# Replacements in a nanobody against an SseB domain protein

The target was an SseB protein N-terminal domain-containing protein from Kitasatospora.

Target sequence, possibly a single domain: MPGAELAERLVALHEGQIDSARVVLEFRRSAVLVPTRGGEPLAADLGGVQWLYAFTGEDALMRYAQAGELGPEVPYLTVYGWRLMDVAVPAMGVPAGVAVDVAGPAPFLLPPVRGVVPDAVAVDRG

Starting nanobody, numbered sequentially along the chain: QVQLVESGGGLVQAGDSLRLSCAASGRISRNSPMGWFRQAPGKERERVASIWEAMGLTDYADSVKGRFTISRDNAKRTLYLQMNTLKPEDTAVYYCAAQRYGRYDYWGQGTQVTVSS

Computed backbone of the complex, before any changes:
């Protein structure tokens, strides 16, 4: 199951049992579902950052789709988290991160900062 | 189909407070950000505040931090902007907006706020 261990890590983080560094590492090696429209990843725009949506499994994606305006079929790509962080985020050309399991009980943001995205596209370059 | 209608604007003096409301007709998901924008005469429209309720996040333009507060009442399908310590430079038409697919596709008609010195 894509993202099953990641989903467990997100719950553990939300309950205070692990820290976010553990979740970032788990995200990178997990396969996640990225919803698309017209072939492009869906995103949200907040705080000057484009947030790509990612989901730990089809149940998580369906919770998001049912809570929104999306129809019963949502096109998606399955990609490894490291590919989102190291390839897709830099290709955005603007500050970008990832929002995981939006509409779920344990959502998580991977912000465009050092340690999460490549240093060249991090917003906190020192 | 979503329609957004702003209210609560008016003429006030510097230092006063106002609360803007944005009533939504139709379904607006908490899974996408909503926001308030403003446009002063001769200037580009600018973001004032945004809220992404599903993630528990808000964001503010530097010029309004500490003075303005965005909030949302899902039961009433209403977005609010509490504006305290108003200044003449806050004079603008204020717009409510909601995102679809990472872009602000739904916009209200706007409400005028005028702050006299």
């Amino acid at each position: 199951m894509p993202g099953a261990e990641l989903a467990e890590r997100l719950v553990a983080l939300h309950e205070g049992q692990i820290d976010s560094a553990r979740v970032v590492l788990e995200f990178r090696r997990s396969a996640v579902l990225v919803p698309t429209r017209g072939g492009e990843p869906l995103a949200a725009d907040l705080g000057g950052v484009q947030w790509l949506y990612a989901f730990t499994g089809e149940d998580a994606l369906m919770r998001y789709a049912q809570a929104g305006e999306l129809g019963p079929e949502v096109p998606y790509l399955t990609v490894y988290g490291w590919r989102l962080m190291d390839v897709a985020v830099p290709a955005m050309g603007v500050p970008a991160g990832v929002a995981v399991d939006v509409a779920g009980p344990a959502p998580f943001l991977l912000p465009p900062v050092r340690g999460v995205v490549p240093d060249a596209v991090a917003v906190d370059r020192g | 189909q979503v329609q957004l209608v702003e209210s609560g604007g008016g003429l006030v003096q510097a230092g006063d407070s106002l609360r803007l409301s944005c009533a939504a007709s139709g379904r607006i998901s908490r899974n996408s950000p909503m926001g308030w924008f403003r446009q002063a005469p001769g200037k580009e429209r600018e973001r004032v505040a945004s809220i992404w309720e599903a993630m528990g996040l808000t964001d503010y333009a530097d010029s309004v931090k500490g003075r303005f507060t965005i909030s949302r009442d899902n039961a009433k399908r209403t977005l609010y902007l509490q504006m305290n310590t108003l200044k003449p430079e806050d004079t603008a038409v204020y717009y409510c907006a909601a995102q679809r697919y990472g872009r602000y596709d739904y916009w209200g008609q706007g409400t005028q706020v005028t702050v006299s010195s």

All structures and effects on binding are a prediction model's best guesses, not measurements.

## Round 1: P33L + L57W

Binder P33, in CDR1, lay against target A44 and L46, and binder L57, in CDR2, against target L46 and L109. Carrying P33L + L57W, the nanobody was predicted to bind far more weakly than the starting design. It could not be placed reliably on the target. Both side chains grew, so crowding around target L46 was a possible cause.

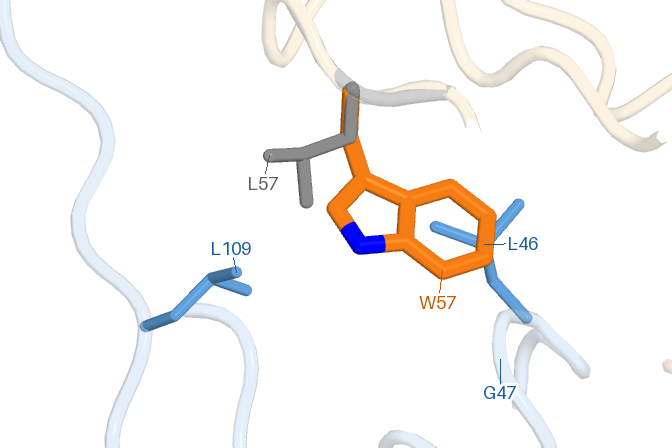
Binder L57W, overlaid on the earlier pose near target L46, G47 and L109, with the old side chain gray, the new one orange and target residues blue. Throughout, dashed lines are the polar contacts of just the one model drawn; the text goes by what most predictions agree on, which may be fewer bonds.

## Round 2: S29M + S50F

Binder S29, in CDR1, hydrogen-bonded to the backbone of target A67, while binder S50, in CDR2, grazed target L46. In the S29M + S50F variant, predicted recognition of the target was far poorer. No dependable complex emerged. The phenyl ring may have lacked room, although the two effects could not be separated.

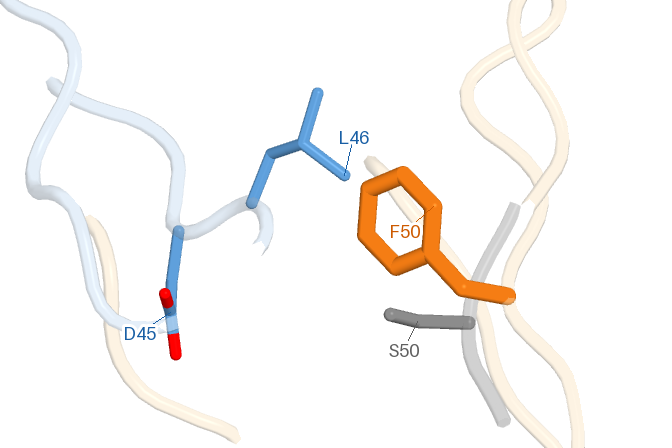
Binder S50F beside target D45 and L46.

## Round 3: W52L + Q99N

Binder W52, in CDR2, covered a hydrophobic patch formed by target A44, L46, W51, Y53 and A99. Binder Q99, in CDR3, hydrogen-bonded to the backbone of target D45. W52L + Q99N was a large predicted loss for binding, and it left the binding mode uncertain. Leucine presumably could not span the surface covered by an indole, and asparagine has less reach than glutamine.

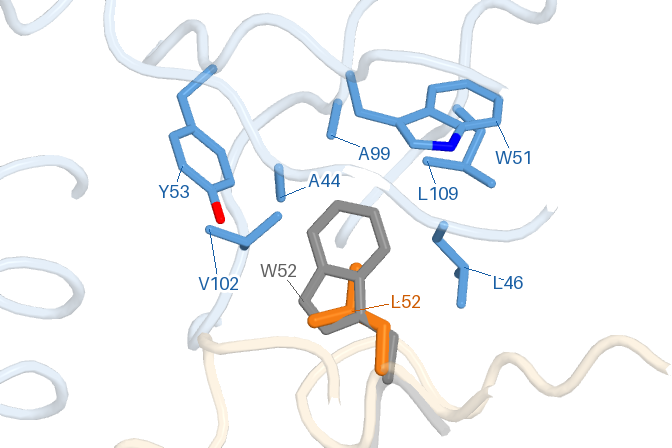
Binder W52L among target A44, L46, W51 and Y53.

## Round 4: W52D + Q99E

The same two binder residues, one on the hydrophobic patch and one against target D45, became acidic. Carrying W52D + Q99E, the nanobody was expected to bind far more weakly than the best design so far. Its contacts could not be assigned. Burying a carboxylate among nonpolar groups is costly, which made W52D the likelier cause.

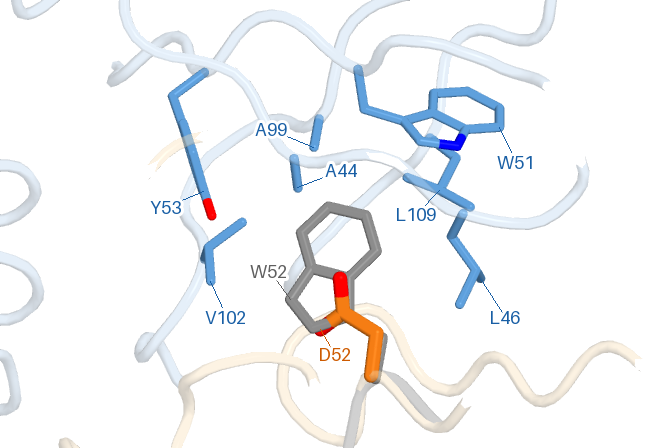
Binder W52D, overlaid on the earlier pose near target L46, W51 and Y53.

## Round 5: N31T + W52L

Binder N31, in CDR1, touched target Y64, V102 and A103, and its backbone hydrogen-bonded to target Y53. Binder W52 occupied the adjoining patch. In the N31T + W52L variant, modelled recognition was much poorer, with no trustworthy placement. The replacement shared with round 3 pointed to the missing indole.

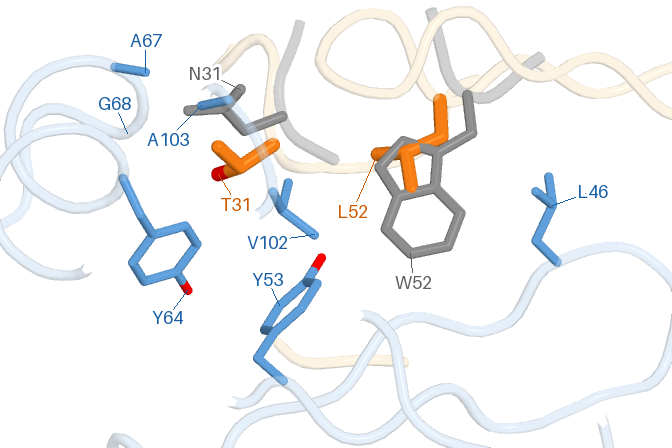
Binder N31T + W52L near target L46, Y53, Y64 and V102.

## Round 6: W52K + M55L

Next to W52 on the hydrophobic patch, binder M55, also in CDR2, rested against target V102, P107, F108 and L109. W52K + M55L was a heavy loss for computed binding. The complex was too uncertain to interpret, but a charged amine probably suited this nonpolar surface poorly. The effect of M55L itself remained unknown.

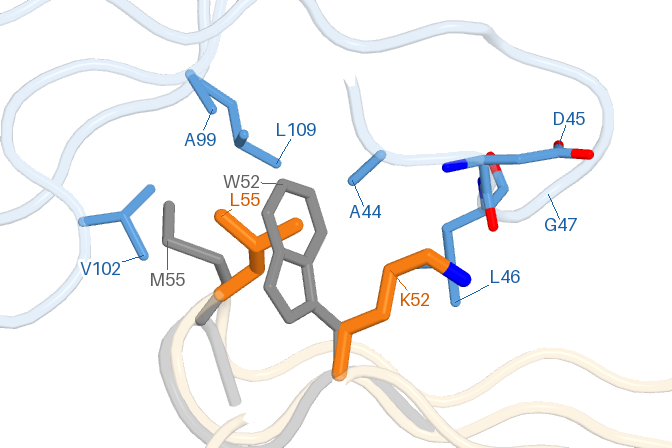
Binder W52K + M55L, overlaid on the earlier pose near target L46, V102 and L109.

## Round 7: S50D + Y101F

Binder S50 only brushed target L46. Binder Y101, in CDR3, lay against target R37, L42 and L70 and hydrogen-bonded to that arginine. Carrying S50D + Y101F, the nanobody was predicted to bind more strongly than the starting design, and both replacements were kept.

Binder D50 made fuller contact with target L46, and binder F101 retained all three neighbours without the hydrogen bond, suggesting that the ring mattered more than the hydroxyl. Elsewhere, binder L57 reached target W51, and binder S29 lost its bond to target A67. Neither replacement could be credited alone.

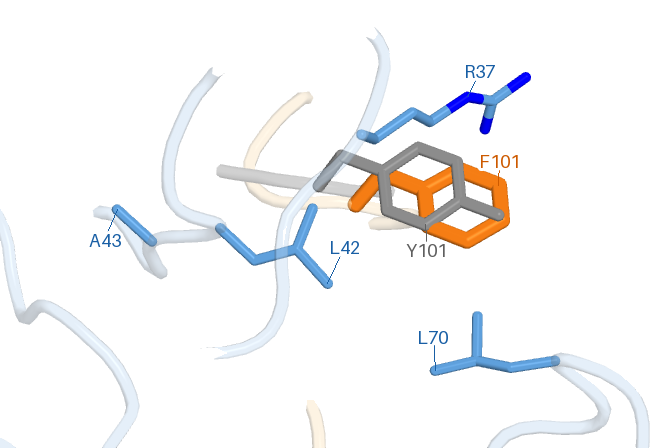
Binder Y101F beside target R37, L42 and L70.

## Round 8: N31T + Y104W

Binder N31 now touched target V102 and A103, while binder Y104, in CDR3, scarcely reached target D45. In the N31T + Y104W variant, predicted recognition was better, making it the best design so far.

Binder T31 met target Y64 and A67, and its backbone hydrogen-bonded to target Y53. Binder W104 bonded to target D45, a natural partner for an indole NH, and the backbone of binder G102 bonded to target Q50. These gains apparently outweighed the approach of binder D50 to the like-charged target D45 and two lost contacts, binder P33 with target L46 and binder L57 with target W51.

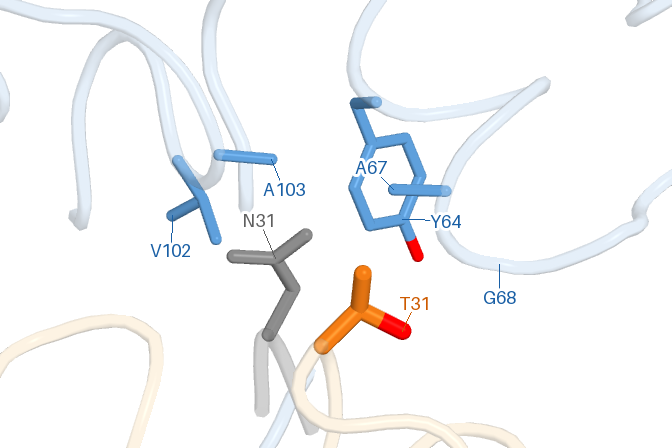
Binder N31T among target Y64, A67, V102 and A103.

## Round 9: P33K + D59L

Binder P33 sat against target A44, and binder D59, in CDR2, against target G47. P33K + D59L was a large predicted loss for binding, with no credible arrangement of the two proteins. Together with round 1, this suggested that position 33 had little room, although neither round isolated it.

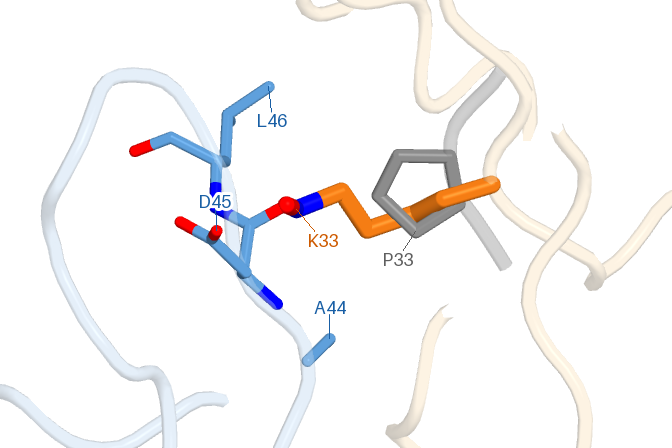
Binder P33K beside target A44, D45 and L46.

## Round 10: D50P + D59E

Binder D50 touched target L46 and hydrogen-bonded to the backbone of target G47, which binder D59 also contacted. Carrying D50P + D59E, the nanobody was expected to bind much more weakly than the best design so far.

Binder P50 still touched target L46, binder E59 bonded to the target G47 backbone, and binder framework residue R47 formed a salt bridge with target D45. These contacts did not explain the loss. Proline could not make the aspartate's hydrogen bond, however, and may have strained the binder's backbone.

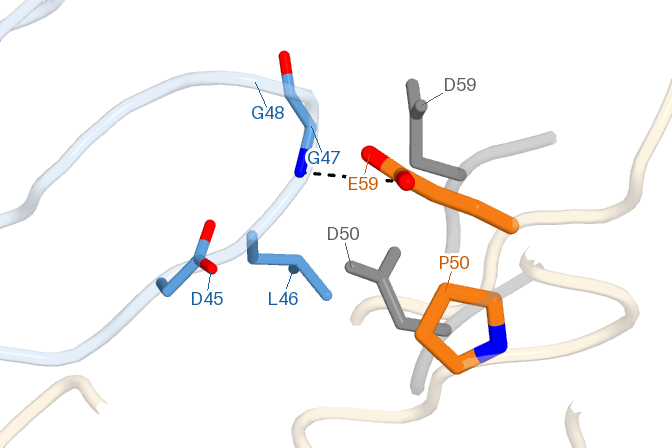
Binder D50P + D59E near target D45, L46 and G47.

## Round 11: S29L + Q99E

Binder S29 now skimmed target G68, while binder Q99 lay against target D45 and bonded to its backbone. In the S29L + Q99E variant, computed recognition improved, and both replacements were carried forward.

Binder L29 only grazed target G68 and L70. Binder E99 kept the backbone bond and added contact with target A44. Elsewhere, binder R30 formed a salt bridge with target E69, binder P33 regained target L46, and the backbones of binder A54 and target A103 hydrogen-bonded. The benefit may therefore have come from better seating of the whole interface.

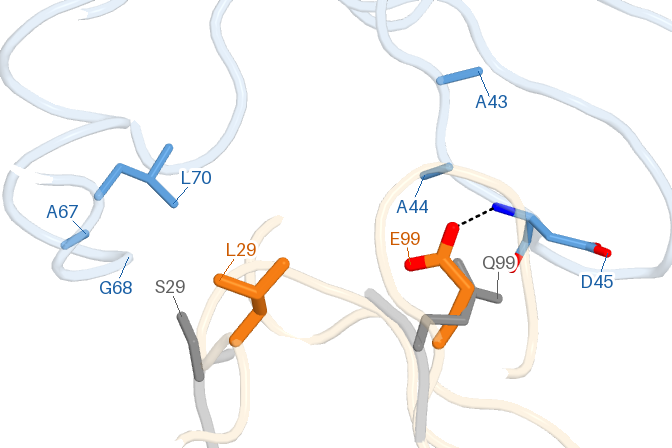
Binder S29L + Q99E near target A44, D45, G68 and L70.

## Round 12: D50S + W52L

Binder D50 bonded to the target G47 backbone, close to acidic target D45. Binder W52 covered the hydrophobic patch, including target V102. D50S + W52L was a severe loss for predicted binding, and no reliable complex was found. Serine at position 50 had supported an interface in the starting design, so suspicion again fell on W52L.

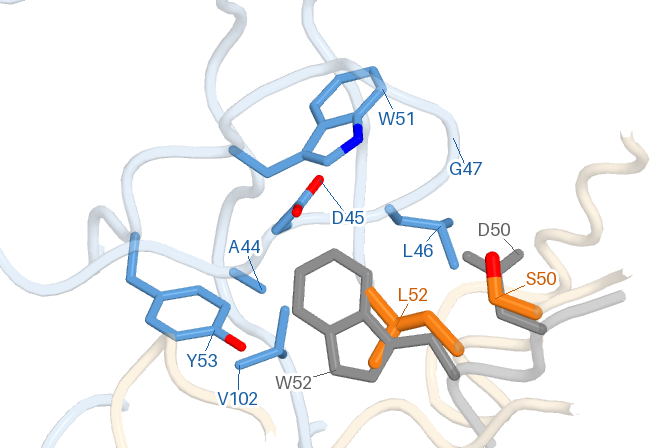
Binder D50S + W52L near target D45, L46, G47 and W51.

## Round 13: E99W + G102M

Binder E99 contacted target A44 and D45. In the same loop, binder G102 used its backbone to hydrogen-bond with target A43 and Q50. Carrying E99W + G102M, the nanobody was predicted to bind more weakly than the best design so far.

Binder W99 and F101 both bonded to the target A43 backbone, while binder M102 touched target R37 and E40 but lacked both of the glycine's bonds. Binder P33 lost target L46, and binder A54 lost target A103. The added bulk probably rearranged CDR3 at the expense of the other loops.

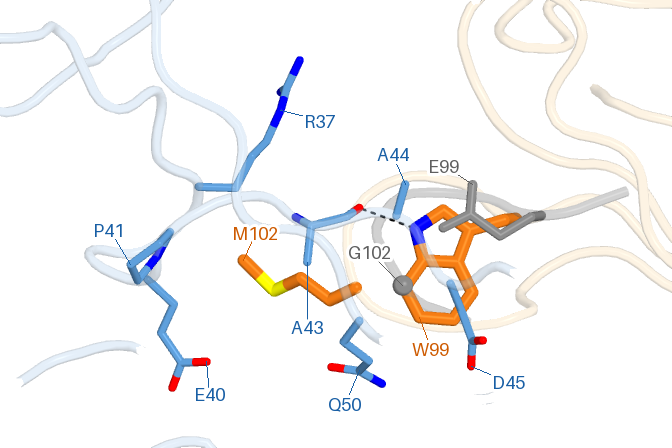
Binder E99W + G102M near target R37, E40, A43 and D45.

## Round 14: S32M + D50M

Binder S32, in CDR1, lightly touched target Y53, and binder D50 engaged target L46 and G47. In the S32M + D50M variant, modelled recognition was far poorer.

The nanobody shifted on the target. Binder M32 grazed target A67, and binder M50 kept target L46 without the bond to G47. Binder R47 gained a salt bridge to target D45, but binder R30 lost its bridge to target E69, and binder T31 left target Y64 and G68. The longer side chains may have displaced CDR1.

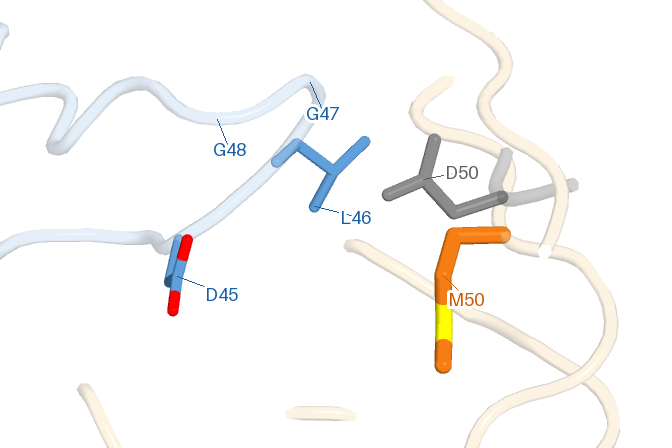
Binder D50M beside target D45, L46 and G47.

## Round 15: E99K + G102K

Binder E99 and G102 held CDR3 against the target strand from A43 to D45. E99K + G102K was a major loss for predicted binding, leaving no dependable placement. Although target D45 offered an opposite charge, two lysines probably could not preserve the close fit along the backbone.

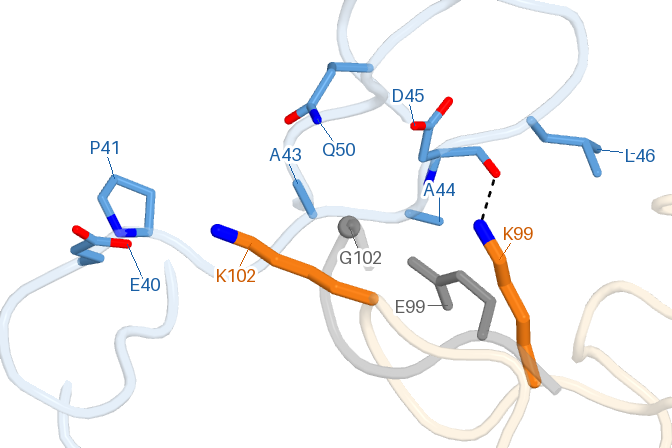
Binder E99K + G102K near target E40, A43, D45 and Q50.

## S29L + N31T + S50D + Q99E + Y101F + Y104W

The best design overall combined the replacements from rounds 7, 8 and 11. Its interface was modelled with confidence, and it was predicted to bind far better than the starting nanobody.

Final sequence: QVQLVESGGGLVQAGDSLRLSCAASGRILRTSPMGWFRQAPGKERERVADIWEAMGLTDYADSVKGRFTISRDNAKRTLYLQMNTLKPEDTAVYYCAAERFGRWDYWGQGTQVTVSS

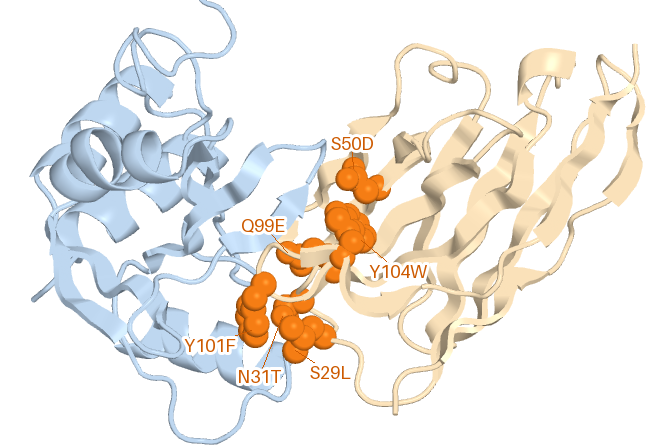
The final complex, with the target pale blue, the binder pale orange and the replaced side chains as orange spheres.

## What the target wanted from a binder

The predictions favored a large aromatic side chain at binder position 52, covering the patch around target L46, W51 and Y53, flanked by the binder's compact P33 and nonpolar M55 and L57. Every variant lacking W52 fared far worse, though each carried a second replacement.

Around this core, they favored binder side chains able to hydrogen-bond: D50 and E99 to the backbone of target G47 and D45, respectively, and W104 to target D45. The preferred binder also had a small threonine at 31 against the target helix, an aromatic ring at 101 against target R37, L42 and L70, and glycine at 102 for backbone pairing with target A43.

The predictions argued against pairs that shrank or charged position 52, enlarged 33 or 102, or put proline or a bulky hydrophobic residue at 50. Charge matching alone was a poor guide: two acidic binder residues were accepted near target D45, while both variants that gained a salt bridge to it were predicted to bind far worse.